An exposed helix that mixes aliphatic side chains with charged ones poses a double problem: a binder must cover the nonpolar surface while leaving the charges solvated or suitably paired. The site considered here, on an N-acetylmuramoyl-L-alanine amidase from Bacteroidales, sets such a helix beside a stretch of β-strand, and the binder is a nanobody of 124 residues. All structures and outcomes below are computed from predicted interfaces, and none is measured.

The target sequence is: MTYDNISSQYQNYRRIALIVVHCSATRADRSFPVEALRRCHVQERGFADIGYHFYITRDGITHVCRPIDHIGAHARCFNDHSIGVCYEGGLDEQGQPADTRTMEQKIALIALLRQLRLDYPEARIAGHNELSTNVHKACPCFKASREYKDL

The starting nanobody, which is the first baseline, is: QVQLVESGGGLVQAGGSLRLSCAASGFTPRNSAIGWYRQAPGKQRELVAAIILGRTTVYGDSVKGRFTISRGNAKNTVYLQMNSLSVEDTAVYYCARIDIFKGLRLGMKLEVYWGQGTQVTVSS

Co-folded model of the target and the binder:
């Protein structure tokens, strides 16, 4: 199943004006797979599903999580008109915020974000730390609006 | 069928520059990522630079600011300009197609097709 097929299948019934980039805020020297993310969001935080629509593990694999036509749980005040994209990482070996993206993750992010821009040409790309209600000042540990401005 | 032919390797003194070329065929660069991997003796192959969908570039931390990947006017050629070389850059450099599937799928793994490689040796 490809991203195109998933996106086409779910034809967006809600308006998407924003694509928000996140990190999982987990250490780059440890694994945080989709199953752990699900446990965190569903069992520990009480969400109905993983809060993000996409999750990119350190090996560069893109995982489809919450369906695009469902409102996410990833950016307070922005969930109803946005898509959440999260990469695994965001903390260094000492647990400090850092841009820990692997080369594989950088490639996967560009590929995914480019496709989302094609599907939602009015949606702008921003980091979680660039939103006006930003409670996670470091996430995603780089300036996504600048890095992805030409997508 | 995908073909990737590297050229431009050789011996260069530390602080010098070298330009690698990759002639690619059997795919459309605008629908792919083309990257340069390198493998130093006794180490694993690592991706150092990529140009994605024919326009967007990414670099590894160890080469950022020194290496530049670019696409030639002929759509089937990709270059790696390497400046400020040090002994640590000594490796076999491989041009590679990184297969970005049309549309992403759940659990998609990046697939890589390599060329034969070209030796770069940086002397002190």
């Amino acid at each position: 199943m490809t991203y195109d097929n998933i996106s086409s299948q779910y034809q967006n019934y809600r308006r998407i004006a924003l694509i928000v980039v996140h990190c999982s805020a987990t250490r780059a020297d440890r694994s945080f797979p989709v199953e752990a993310l699900r446990r965190c969001h569903v069992q520990e935080r009480g969400f109905a599903d993983i809060g993000y629509h996409f999750y990119i593990t350190r090996d560069g694999i893109t995982h489809v999580c919450r369906p695009i036509d469902h409102i996410g749980a990833h950016a307070r005040c922005f969930n109803d008109h946005s898509i959440g994209v999260c990469y695994e990482g965001g903390l260094d070996e000492q647990g400090q915020p850092a841009d820990t993206r692997t080369m594989e993750q950088k490639i996967a992010l560009i590929a995914l974000l480019r496709q989302l821009r094609l599907d939602y040409p009015e949606a702008r790309i921003a980091g979680h730390n660039e939103l006006s209600t930003n409670v996670h000042k470091a996430c995603p540990c780089f300036k996504a609006s600048r890095e992805y401005k030409d997508l | 069928q995908v073909q990737l032919v590297e050229s431009g390797g050789g011996l260069v003194q530390a602080g010098g520059s070298l330009r690698l070329s990759c002639a690619a065929s059997g795919f459309t660069p605008r629908n792919s990522a083309i990257g340069w991997y390198r493998q130093a003796p006794g180490k694993q192959r690592e991706l150092v630079a990529a140009i994605i969908l024919g326009r967007t570039t990414v670099y590894g931390d160890s080469v950022k600011g020194r290496f530049t990947i670019s696409r030639g006017n002929a759509k089937n050629t990709v270059y790696l300009q390497m400046n400020s070389l040090s002994v640590e850059d000594t490796a076999v450099y491989y041009c590679a197609r990184i297969d970005i599937f049309k549309g992403l799928r759940l659990g998609m793994k990046l697939e890589v097709y390599w060329g034969q490689g070209t030796q770069v040796t940086v002397s002190s």

Numbering runs sequentially along each chain and follows no antibody scheme. At the outset, the nanobody's CDR2 lies against target residues M103, K106, I107, I110 and R114, with framework residue L47 also on M103. CDR3 spans the helix and the strand around target V64. Every mutation is in the nanobody, and each mutant is compared with the baseline, the best design up to that point.

The I52→V mutant is predicted to bind far more strongly than the baseline. In CDR2, valine rests on target I107 and I110 just as isoleucine does. The difference appears in CDR3, where M108 gains a backbone hydrogen bond to target T62 and contact with A111, while binder L104 leaves target L112. The smaller side chain may let the nanobody settle differently, and this mutant becomes the baseline.

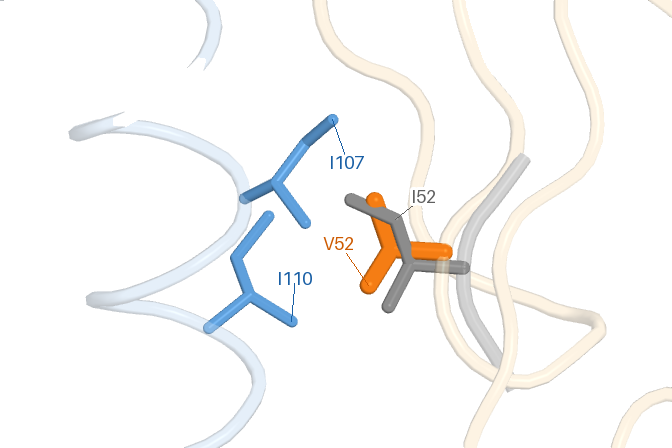
I52→V beside target I107 and I110, with the old side chain gray, the new one orange and target residues blue. Each close-up shows one of several predicted models, with close polar atoms joined by dashes; a bond that most other predictions lack is treated as absent in the text.

When the binder is modified through M108→G, its predicted affinity falls. Methionine covers target T62, A111 and L112, whereas glycine only grazes I61 and loses the backbone hydrogen bond. Binder L104 takes over the vacated patch, apparently without making up the loss.

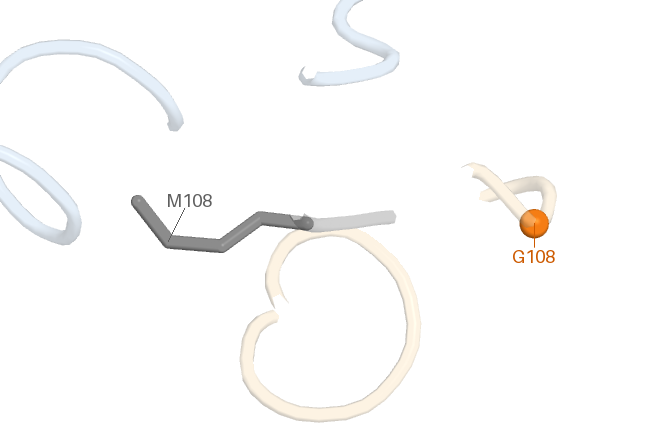
M108→G, with the old binder laid onto the new pose and no target residue near enough to draw.

Against the target, Y59→M/I98→Y makes for a far worse binder in the model. Position 59 loses its backbone hydrogen bond to target K106. Tyrosine 98 engages target I107 more fully than isoleucine, but M108 loses its bond to target T62 and L110 leaves target E104. The two mutations cannot be assigned separate shares of the loss.

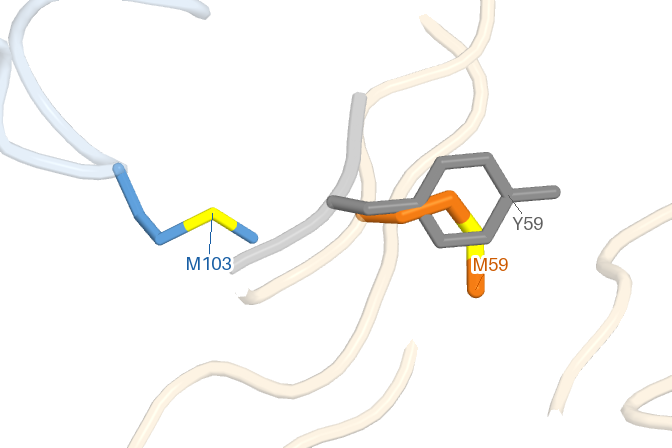
Y59→M beside target M103.

L110→R weakens predicted binding. This CDR3 leucine lies against target E104 and I107; arginine keeps I107 and hydrogen-bonds to the backbones of G60 and E104. Binder M108, however, loses its hold on target T62 and A111, and the new bonds may not repay that loss and the cost of desolvating a charge.

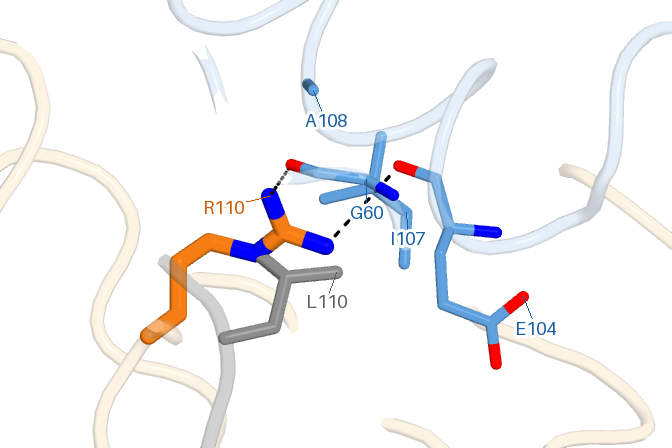
L110→R among target G60, E104, I107 and A108.

In the calculations, L106→I/L110→F appears to be neutral. Position 106 trades target I61 for Y3, T62 and V64, and position 110 trades target E104 for A108. These contacts, with new ones from binder K109, may offset the lost bond between M108 and target T62. The baseline stands.

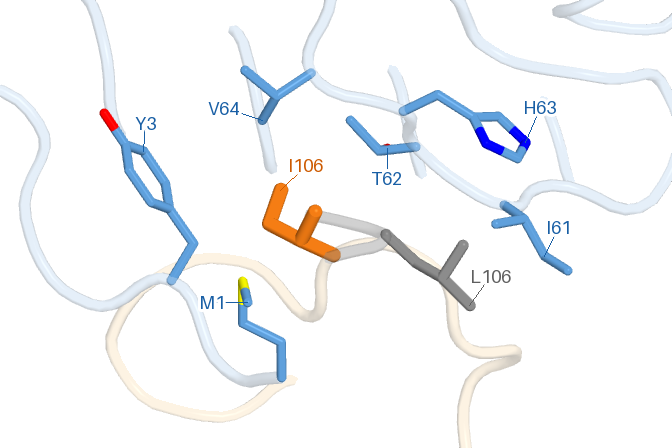
L106→I near target Y3, I61, T62 and V64.

For the Y59→T mutant, computed binding is weaker than that of the baseline. Threonine only brushes target M103, the backbone bond to K106 disappears, and CDR3 loosens at M108 and L110. Since methionine also loses the K106 bond, the tyrosine ring may help hold this end of CDR2 in position.

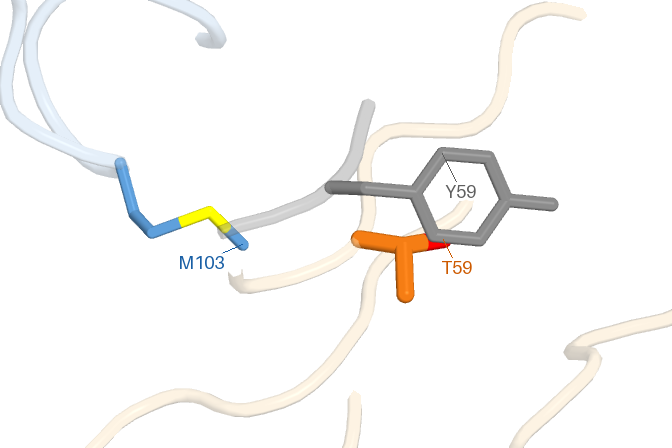
Y59→T beside target M103.

With I98→F, the binder's modelled affinity falls. Both side chains make only marginal contact with target I107, and no other contact changes, so the contacts do not explain the result.

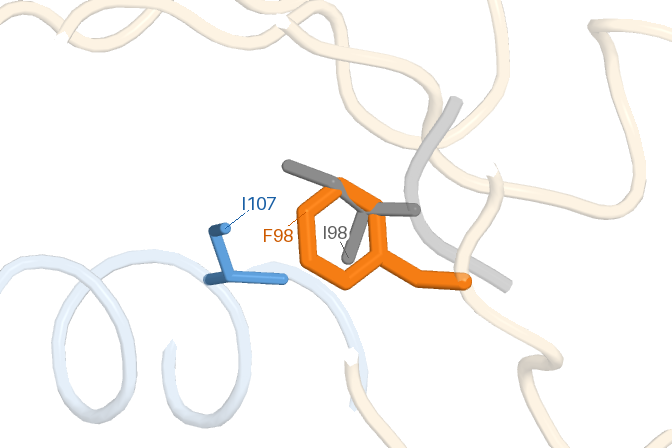
I98→F beside target I107.

L110→H makes for an essentially unchanged binder by prediction. Histidine merely skims target G60, I107 and A108, and the pose shifts. Binder V52 leaves target I107 and the bond to T62 is lost, but binder L53, I100 and F101 find new helix contacts and R55 moves away from the like-charged target R114. These effects plausibly cancel, and leucine is retained.

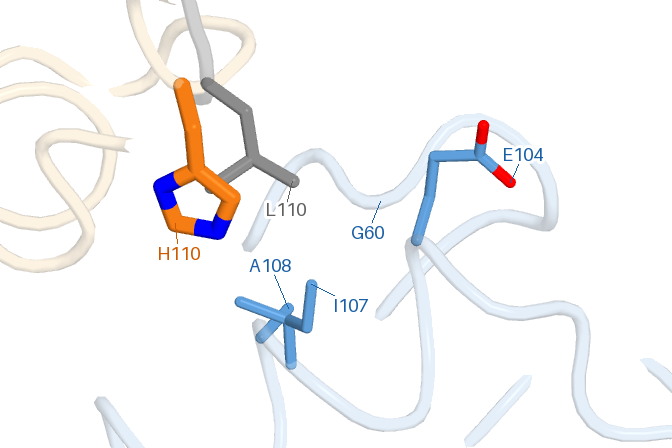
L110→H among target G60, E104, I107 and A108.

V52→T/L110→K greatly weakens computed binding. Threonine keeps target I110 but loses I107, while lysine gives up E104 and I107 and scarcely reaches D59. In the shifted pose, binder L53 leaves target R114 and Y59 loses its bond to target K106. Adding polarity at two positions that cover I107 is a likely cause, although neither mutation is tested alone.

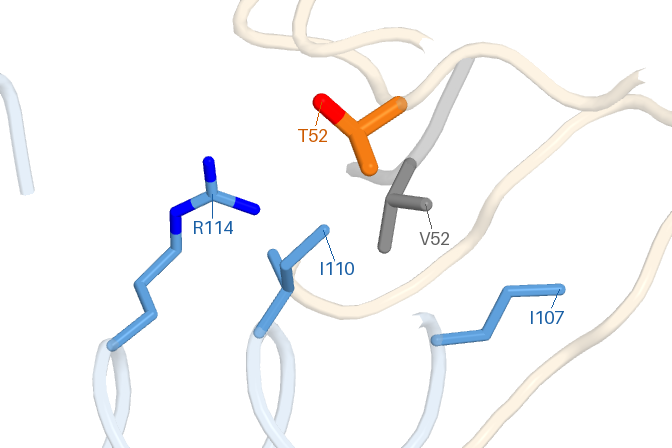
V52→T near target I107, I110 and R114.

In the model, L53→I/L110→I appears to compromise binding severely. Position 53 keeps target R114 and adds A111, while position 110 keeps target E104 but loses I107, which binder I100 now contacts. Branching at the β-carbon may suit one of these loops poorly, but such modest contact changes hardly account for so large a loss.

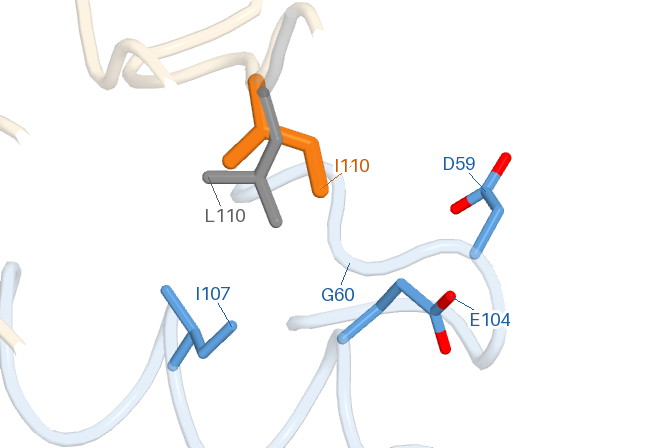
L110→I among target D59, G60, E104 and I107.

The T56→F/V58→E mutant is expected to bind more weakly than the baseline. Phenylalanine extends from target I110 to D150 and L151. Glutamate keeps valine's contacts with target M103 and K106 and adds I110, but brings a negative charge close to E147. The pose shifts and binder M108 loses its backbone bond, so either repulsion or added bulk could be responsible.

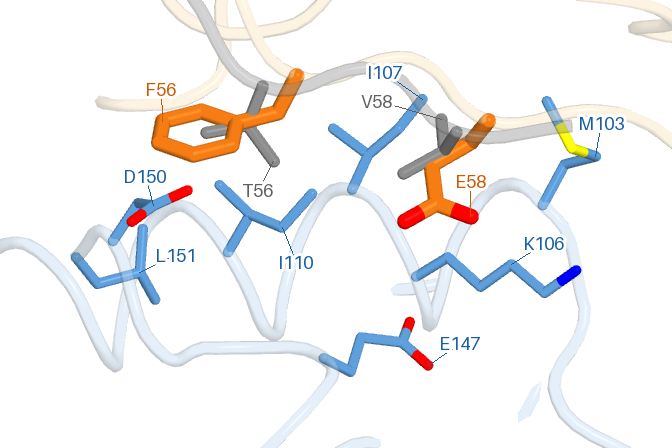
T56→F/V58→E with target M103, K106, I110, E147, D150 and L151.

Modified through T56→D/M108→G, the binder loses predicted affinity. Aspartate stays on target I110 and forms a salt bridge with R114, but glycine again abandons T62, A111 and L112, and binder L110 slips off target I107. The outcome resembles that of M108→G alone, suggesting that the salt bridge cannot replace what methionine provides.

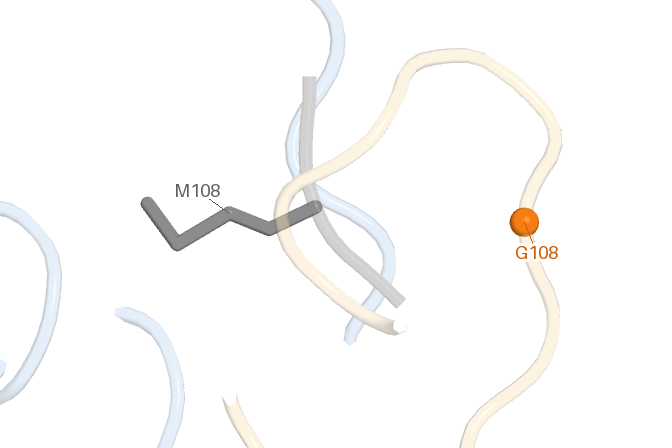
M108→G, with the old binder superposed on the new pose and no target residue within drawing range.

V58→W/L110→M makes for a worse binder in the computed complex. Tryptophan leaves target M103 and spreads over K106, I107 and I110, while methionine exchanges E104 for A108. The pose shifts, taking binder V52 off target I107 and binder T56 off target I110, perhaps because the indole competes with its neighbours for the same surface.

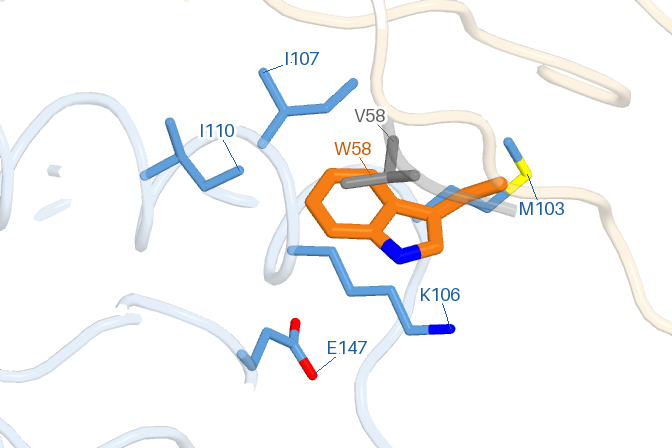
V58→W with target M103, K106, I107, I110 and E147.

V58→F weakens modelled binding. The ring keeps target M103 and K106 and adds I110, yet the pose shifts and binder V52 and T56 lose the same contacts as with tryptophan. This single mutation supports the inference that a large side chain reaching toward target I110 displaces useful packing.

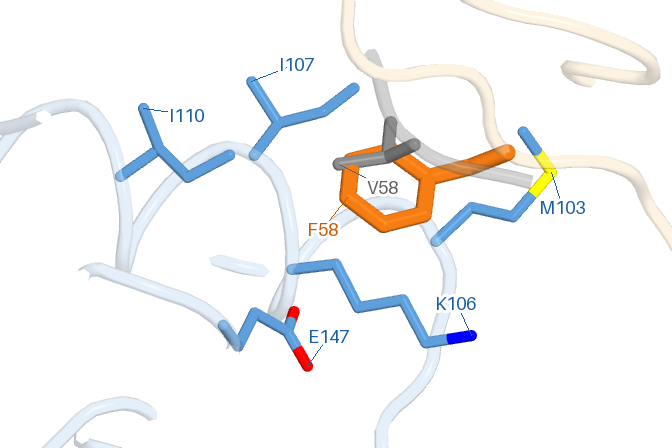
V58→F with target M103, K106, I107, I110 and E147.

By prediction, G103→D appears to boost binding. Neither residue at this CDR3 position makes a persistent contact with the target, so the contacts offer no explanation. Aspartate might restrict a flexible loop, though that is conjecture. The mutation joins V52 in the new baseline.

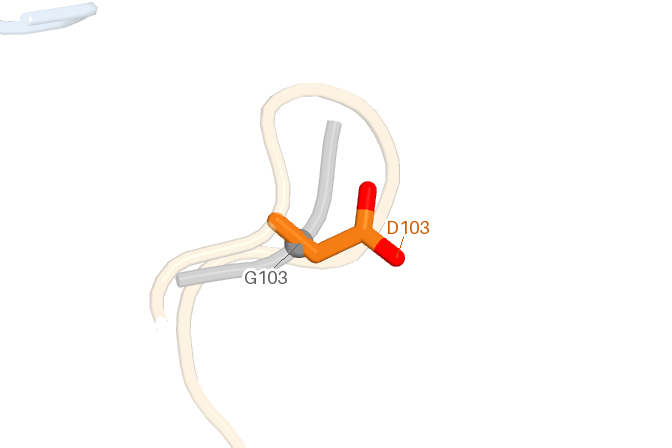
G103→D, with no target residue close enough to draw.

For T56→Y/K109→E, predicted binding is on par with that of the baseline. Tyrosine keeps target I110 and reaches L151, and glutamate settles against target I61, which lysine only grazes. The added contact brings no evident net benefit, and neither mutation is kept.

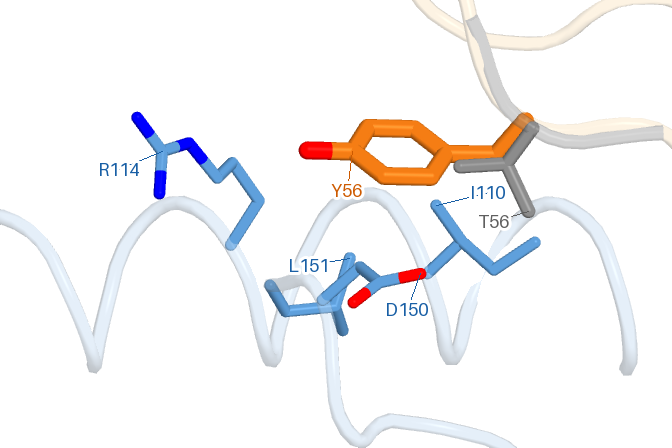
T56→Y near target I110, R114, D150 and L151.

With K102→L/M108→G, the binder's computed affinity rises. Where lysine hydrogen-bonds to target Q115, leucine nestles against T62, A111, L112 and Q115, taking over the patch that methionine covered. Glycine this time preserves the backbone bond to T62, and binder I100 and L104 gain target I107 and L116, respectively. Because M108→G is unfavorable on the earlier baseline, the two mutations may cooperate, one vacating the space the other fills, but K102→L is not tested alone. Both enter the baseline.

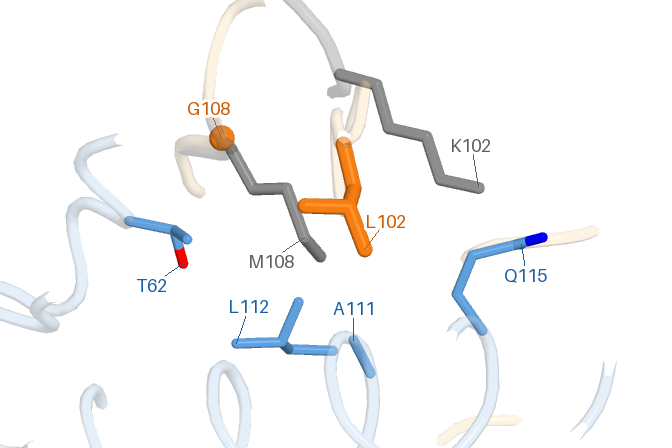
K102→L/M108→G with target T62, A111, L112 and Q115.

V58→Y makes for a binder of about the same predicted strength. Tyrosine keeps target M103 and K106 and hydrogen-bonds to E147, and binder L53 gains target I110, but Y59 loses its bond to target K106. The hydroxyl may steer the ring away from I110, which would explain why it is tolerated where phenylalanine, on an earlier baseline, is not. Valine stays.

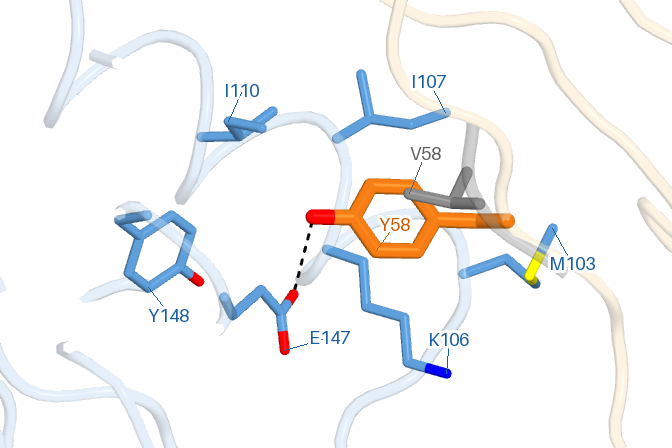
V58→Y with target M103, K106, I107, I110, E147 and Y148.

The best design overall carries I52→V/K102→L/G103→D/M108→G. Its interface is modelled with confidence, and its predicted binding is far better than that of the starting nanobody.

Its sequence is: QVQLVESGGGLVQAGGSLRLSCAASGFTPRNSAIGWYRQAPGKQRELVAAIVLGRTTVYGDSVKGRFTISRGNAKNTVYLQMNSLSVEDTAVYYCARIDIFLDLRLGGKLEVYWGQGTQVTVSS

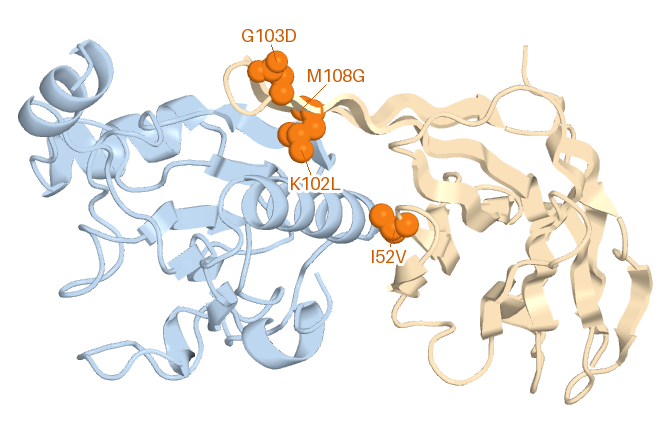
The whole final complex, with the target pale blue, the binder pale orange and side chains that differ from the start as orange spheres.

Taken together, the predictions favor moderately sized aliphatic side chains along the target helix: binder V52 on target I107 and I110, binder V58 on target M103 and K106, and binder L110 on target E104 and I107, supported by the nanobody's L47, L53, T56 and I100. They also favor a nonpolar side chain on the patch formed by target T62, A111 and L112, best supplied here by binder L102 paired with G108, with L104 alongside on target F54, Q115 and L116. Backbone hydrogen bonds from binder Y59 to target K106 and from position 108 to target T62 complete the interface, although each is lost in some neutral mutant. Aspartate is preferred to glycine at binder position 103 despite making no steady contact.

The predictions disfavor replacing binder Y59 with threonine, placing phenylalanine at 58 or 98, putting a positive charge at 110, and removing the M108 side chain without a substitute such as L102. Extra rings, hydrogen bonds and salt bridges give no dependable predicted gain, particularly when they disturb the packing already in place.